Minibinder variants against N5-carboxyaminoimidazole ribonucleotide mutase

The target is N5-carboxyaminoimidazole ribonucleotide mutase from Nitrososphaerota, an enzyme of purine biosynthesis. Its sequence, which may cover only one domain, is: MYMMHEKRPLVSVVSPSPRLLEQVKDATVALDSFGIKSETRIVAAHRSPHKTIRFVAECHARGIEVIIATGEGSAHLPGMIASLTTIPVIGVPLKGDTLHGGMDSFLSIAQMPRGVPVGTMGINAAYNAGVFACQILALKYPDLQEKLKRYKEMMEEQVESEDTKQSKVIS

The starting binder has 71 residues and three helices: STVLEDGERRREAGPESQAAFDRAFRRLMRAEDRYVEALLAGDGELTPRFRREFAEAVQNFNDTLRAILAQ

Folding the sequences together gives this model.
């Protein structure tokens, strides 16, 4: 069984504002459920662009392997990070106060130019960002791959259980 | 997980490099916003133009960063 070498965060969850942290909490919940350590960072790119460069350099120095970046409205942070690093960036568009229901943040993150990809989740889908980060890490960590297989099996068992309940009700 | 707040202020880049970076960043933000608004509006006439301008702004931003880091 392979153990994490440093017992350090492998995933950095980064938000442009403290206000958004509750909305991305589910990413940390997912990571914790697989035993993956993460950190949470605030990087206000529009106020201090140099801090985004420093954040990326620190991620490399600390051995971060996946970055989960969030934003609402004109969500520039995930794309900016992705342009600065080879670390995989997962984007979580958040529904903000605009009338677009999060489509503005989704497009801001997903429609990056050729060569600057962000792996973009659905609107408010922070939990799936955490699971996807684990799927990326599982390419390197066999213990995590085994946990993901059990996770998928448990989901399949839940579906089969619901089908059995429906059959009994009809019967 | 620990929330890490930004407690440190700018001490690295000089005024000229800061200004160049800020200009490149503002251009990038405006180009992205125009492109996204065109997509949301379904504006098939403006979307290809703004996509190209956004790609150019990203390249300009990356070039600016490389120039600053080469100093």
């Amino acid at each position: 069984m392979y153990m994490m070498h440093e017992k350090r965060p492998l995933v950095s969850v980064v938000s442009p504002s403290p206000r958004l942290l509750e909305q991305v909490k589910d990413a940390t919940v997912a990571l914790d459920s697989f035993g993956i350590k993460s950190e949470t960072r605030i990087v206000a790119a529009h106020r201090s662009p140099h801090k985004t460069i420093r954040f990326v350099a620190e991620c490399h120095a600390r051995g971060i392997e996946v970055i989960i970046a969030t934003g609402e409205g004109s969500a520039h942070l995930p794309g900016m990070i992705a342009s600065l690093t080879t670390i995989p960036v997962i984007g979580v568009p958040l529904k903000g106060d605009t009338l677009h229901g999060g489509m503005d943040s989704f497009l801001s993150i997903a429609q990056m130019p050729r060569g600057v990809p962000v792996g973009t989740m659905g609107i408010n889908a922070a939990y799936n960002a955490g699971v996807f980060a684990c799927q990326i890490l599982a390419l390197k960590y066999p213990d995590l791959q085994e946990k993901l297989k059990r996770y998928k099996e448990m989901m399949e068992e839940q579906v089969e259980s619901e089908d059995t309940k429906q059959s009994k009700v009809i019967s | 997980s620990t929330v890490l707040e930004d407690g440190e202020r700018r001490r690295e880049a000089g005024p000229e490099s800061q200004a160049a970076f800020d200009r490149a960043f503002r251009r990038l933000m405006r180009a992205e916003d125009r492109y996204v608004e065109a997509l949301l509006a379904g504006d098939g006439e403006l979307t290809p133009r703004f996509r190209r301008e956004f790609a150019e702004a990203v390249q300009n931003f990356n070039d600016t960063l490389r120039a600053i880091l080469a100093q």

The site is mostly helical. The binder's second helix runs from target H50 and P49, past M80 and H76, to L107 and Q111, while its third helix covers target L84 and the loop residues M112 and P113. All structures and outcomes here come from computational prediction and assessment of the interface, not from measurement.

The first mutant is R10→Q, at a position in the binder's first helix with no stable target contact. Predicted affinity is about unchanged, and the start remains the best design so far. Glutamine does not engage the target either, which probably explains the result, although binder E32 gains a hydrogen bond to target H76.

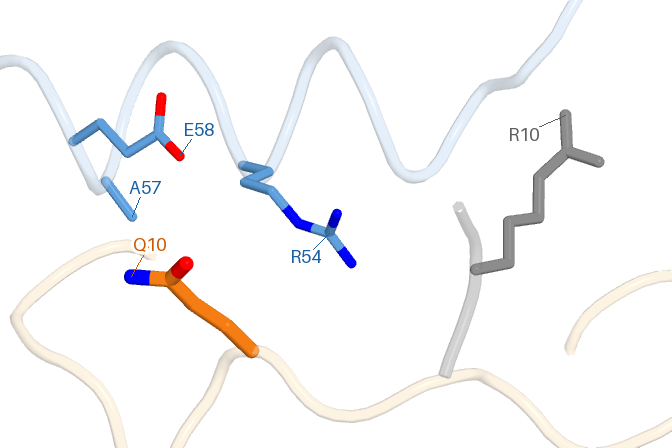
R10→Q near target R54, A57 and E58, with the old binder overlaid on the new pose, the old side chain gray, the new one orange and target residues blue. These views use one predicted model apiece and draw its polar contacts as dashes; the text counts only contacts that most of the models share.

S1→Y replaces the binder's first residue, which only grazes target T28 and T40. The mutant comes out level in the prediction and is not kept. The tyrosine finds no lasting partner, perhaps because a chain end holds the ring too loosely.

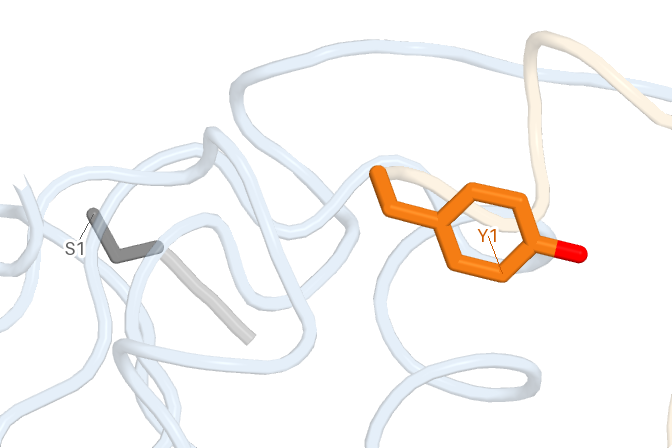
S1→Y with the old binder overlaid and no target residue near enough to draw.

F54→Y adds a hydroxyl to a third-helix ring that rests against target M112 and P113. Predicted affinity falls, so phenylalanine stays. The mutant cannot be placed reliably on the target, leaving no contacts to interpret. A polar group may be unwelcome against this nonpolar pair, but that is conjecture.

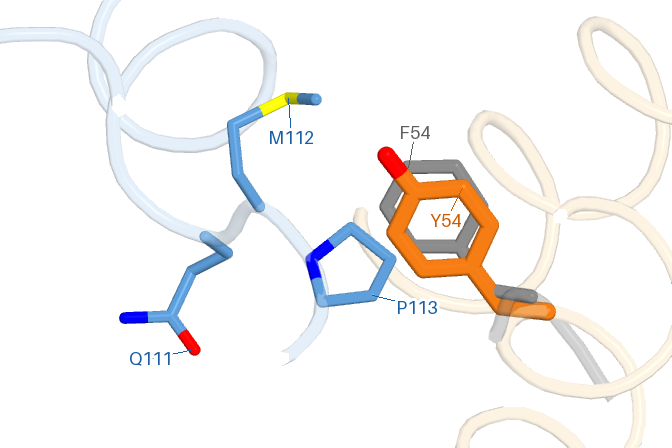
F54→Y beside target Q111, M112 and P113.

E32→D/A55→S/F61→S changes the second and third helices together. Binder E32 lies against target H76 and S108, A55 against target P113, and F61 against target M80 and L84. The prediction puts the mutant about even with the start, and none of these substitutions is retained. In a shifted pose, D32 hydrogen-bonds to target S108, S55 only brushes P113, and S61 disengages. Binder F21 and F25 lose some packing, while V36, E37 and V58 gain contacts. Gains may offset losses, so this does not show that F61 is dispensable.

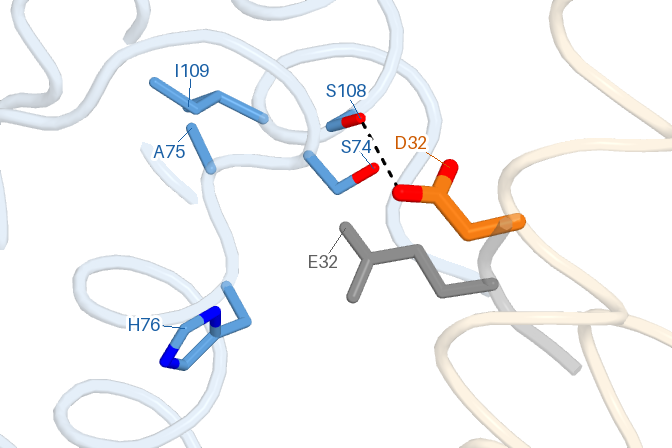
E32→D among target S74, A75, H76, S108 and I109.

E32→Q on its own removes the charge from the second-helix residue touching target H76 and S108. It comes out ahead in the prediction and becomes the best design so far. The pose shifts, and Q32 stays against H76 while hydrogen-bonding to the backbone of S108; binder D33 loses its bond to target S74. Glutamine keeps the reach of glutamate but can donate a hydrogen bond, and a neutral amide is probably easier to bury here than either acid.

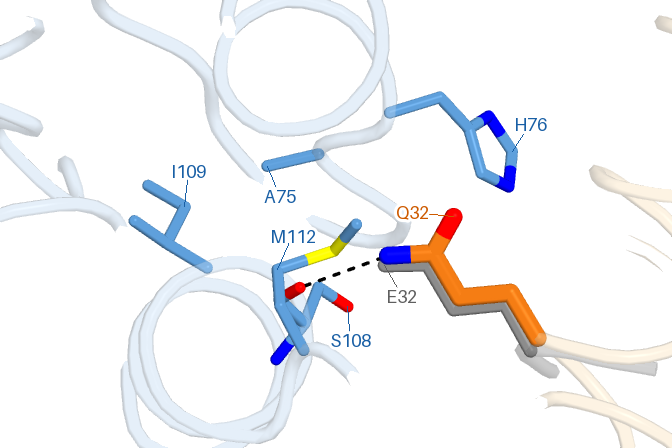
E32→Q with target A75, H76, S108, I109 and M112.

D33→E lengthens the neighboring binder residue, which hydrogen-bonds to target H76. This mutant comes out behind in the prediction and is dropped. E33 leans against target S74 and no longer bonds to H76, which pairs with binder Q32 instead. The shorter aspartate seems to position its carboxylate better for the histidine.

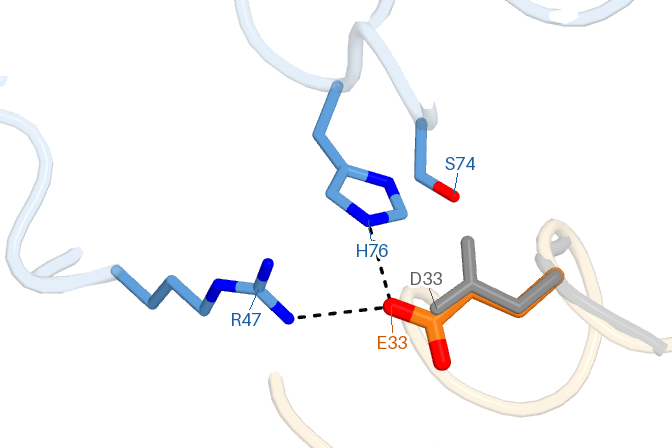
D33→E near target R47, S74 and H76.

L28→W alters a second-helix residue that has no consistent contact with the target. Predicted affinity rises, and W28 is carried forward with Q32. The indole lies against target G79, M80, S83 and M112. Glycine leaves room on a helix surface, and the large ring plausibly fills space over G79 that leucine cannot reach.

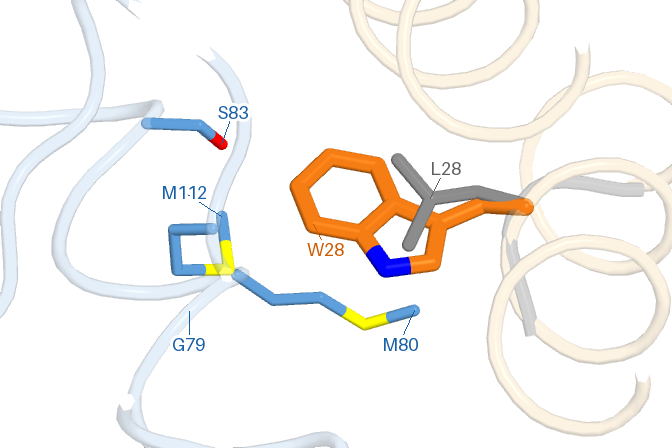
L28→W with target G79, M80, S83 and M112.

G7→L adds a side chain in the first helix, where the glycine makes no stable target contact. There is little change in predicted affinity, and the best design so far stands. L7 reaches target I53, but this small nonpolar contact is apparently not enough to matter.

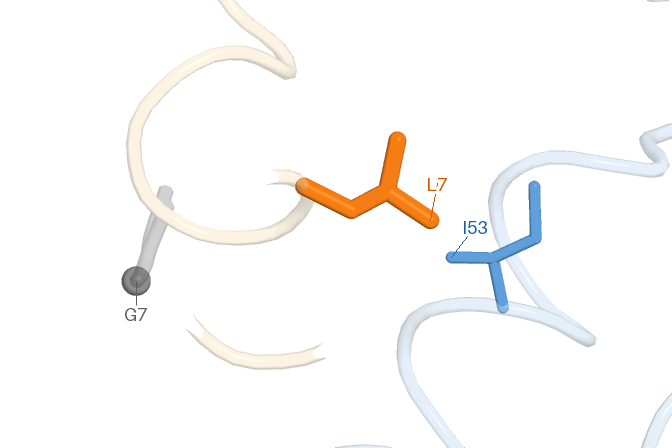
G7→L beside target I53, with the old binder overlaid.

F21→L shrinks a second-helix side chain that now sits against target P49 and I53. The mutant comes out ahead in the prediction, so L21 joins W28 and Q32. Leucine only skims those same residues, and binder W28 loses touch with target M112. The contacts do not explain the gain, though the aromatic ring may be slightly too bulky here.

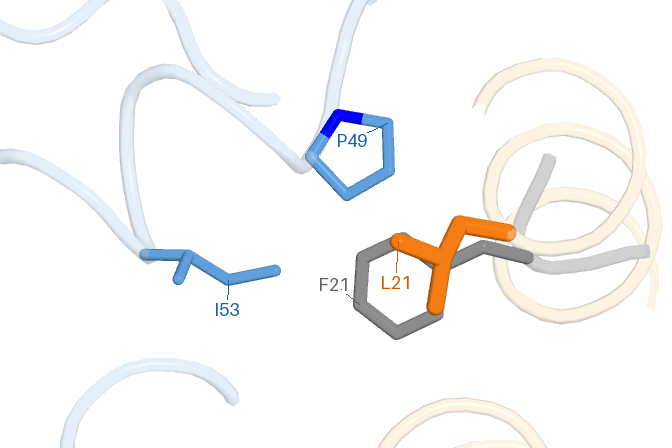
F21→L beside target P49 and I53.

F25→Y/L39→V/N62→G again spans two helices. In the second, binder F25 contacts target P49 and M80, and L39 contacts target L107 and Q111; in the third, N62 grazes target S83. Predicted affinity falls, and the set is discarded. Y25 keeps the old partners, touches target A45 and hydrogen-bonds to its backbone, but V39 no longer reaches Q111 and G62 has no stable contact. Binder L4, D22 and W28 gain contacts, whereas Q32 loses its bond to the target S108 backbone and L65 leaves target I53. That lost bond, the shorter valine or a helix-weakening glycine could each contribute, and no substitution can be singled out.

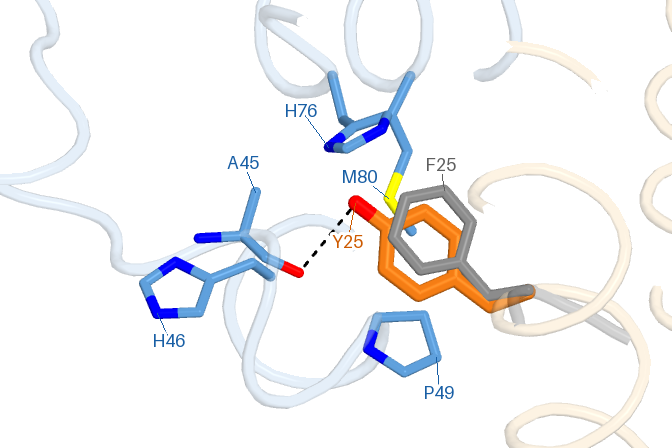
F25→Y among target A45, H46, P49, H76 and M80.

R10→L returns to the first-helix arginine, still without a lasting target partner. The prediction is essentially a tie, and the best design so far is unchanged. L10 meets target H50 and I53, and binder V3 reaches target H60. These contacts may be too peripheral to add much.

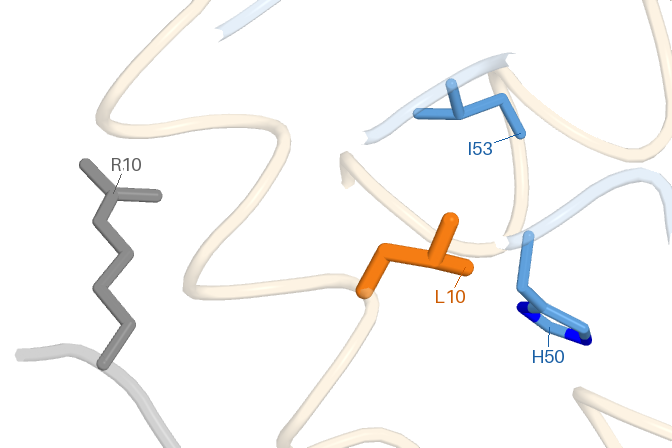
R10→L near target H50 and I53, with the old binder overlaid.

L21→I swaps the binder leucine that skims target P49 and I53 for its isomer. Predicted affinity holds about steady, so leucine stays. I21 settles against target P49 and H50, binder D22 hydrogen-bonds to H50, and W28 regains target M112, while binder F61 loses a contact with P49. Either medium-sized aliphatic residue appears to fit.

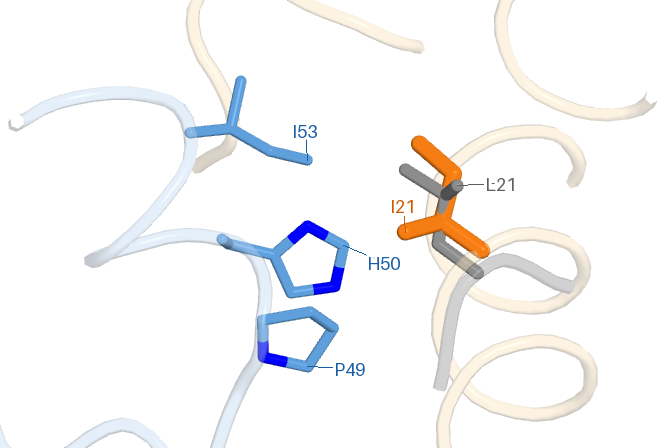
L21→I with target P49, H50 and I53.

T2→S removes a methyl group from a residue in the binder's opening loop that touches target H50. It comes out neither ahead nor behind in the prediction and is set aside. S2 loses the contact, while binder W28 again reaches target M112. As with position 1, the chain end seems to count for little.

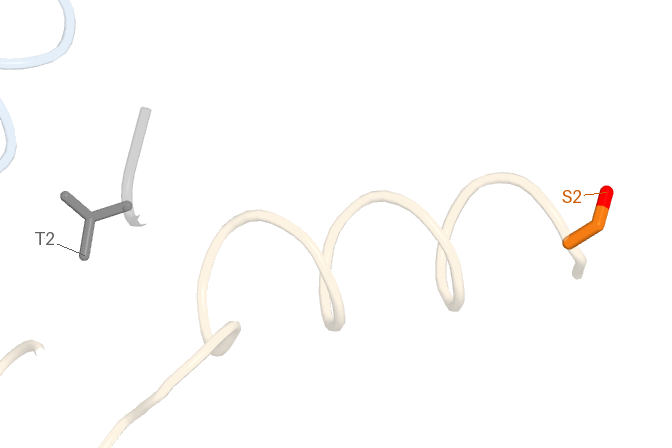
T2→S with the old binder overlaid and no target residue within drawing range.

G7→L/R10→L/L21→I changes two first-helix residues without stable target contacts, along with the second-helix leucine that lightly touches target P49 and I53. Predicted affinity rises, and this mutant becomes the best design so far. L7 nestles among target I53, V56, A57 and L84, I21 contacts target P49 and H50, and L10 has no consistent partner. Binder V3 and L4 reach target H60, and L4 also meets A57, although binder F61 and L65 lose target P49 and I53, respectively. Each substitution is about neutral alone, with G7→L tested while position 21 is still phenylalanine. Together they may seat the first helix better along the target's nonpolar patch, but the credit belongs to the set.

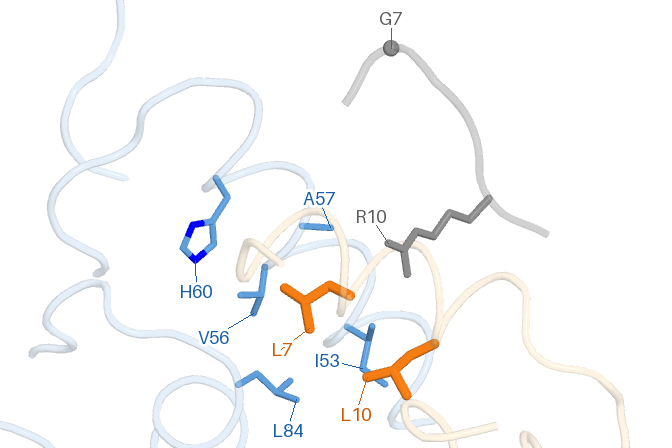
G7→L and R10→L with target I53, V56, A57, H60 and L84, and the old binder overlaid.

R11→L replaces a first-helix arginine that lies against target I53 and R54, close to the positive charge of R54. Predicted affinity hardly moves, and arginine is kept. L11 retains both partners and adds target H50, but binder Q18 and I21 lose their packing against that histidine, and D22 loses its hydrogen bond to it. Any relief of charge repulsion may be cancelled by these losses.

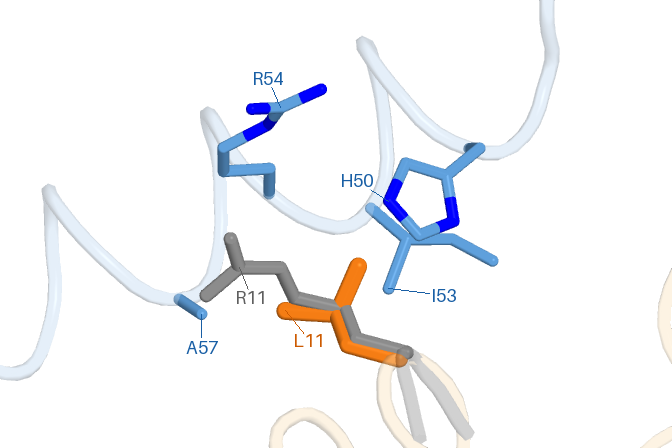
R11→L with target H50, I53, R54 and A57.

The best design overall carries G7→L/R10→L/F21→I/L28→W/E32→Q. It comes out far ahead of the start in the prediction, with a confidently modelled interface. Its sequence is: STVLEDLERLREAGPESQAAIDRAFRRWMRAQDRYVEALLAGDGELTPRFRREFAEAVQNFNDTLRAILAQ

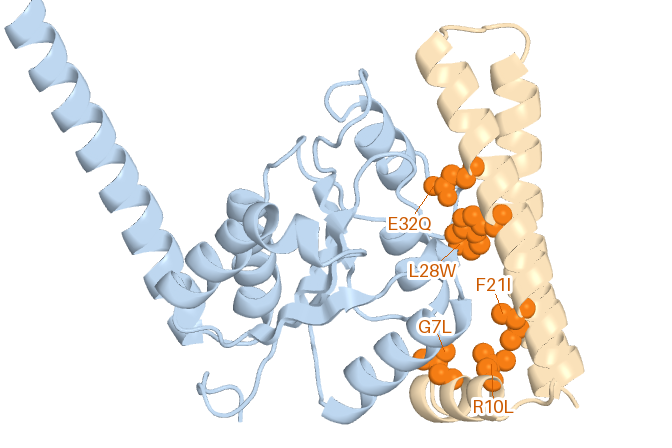
The final complex, with the target pale blue, the binder pale orange and side chains that differ from the start as orange spheres.

The predictions favor a binder whose second helix carries a largely nonpolar interface with well-placed polar groups. That means tryptophan at 28 over target G79, M80, S83 and M112, glutamine at 32 for the target S108 backbone, aspartate at 33 for target H76, and leucine or isoleucine at 21 beside target P49. On the flanks, they favor phenylalanine at 54 against target M112 and P113, and leucine at 7, in the company of binder L10 and I21, on the patch around target I53 and V56. Binder F25, V36, L39, L40 and F61 supply further packing, and Q18, D22 and Y35 supply hydrogen bonds, though none of these is tested alone.

The predictions argue against tyrosine at 54, glutamate at 32 or 33, phenylalanine at 21 and the F25→Y/L39→V/N62→G combination. The single substitutions tried at binder positions 1, 2, 7, 10 and 11 make little difference, even when they add contacts, but such neutral changes can be worth testing together.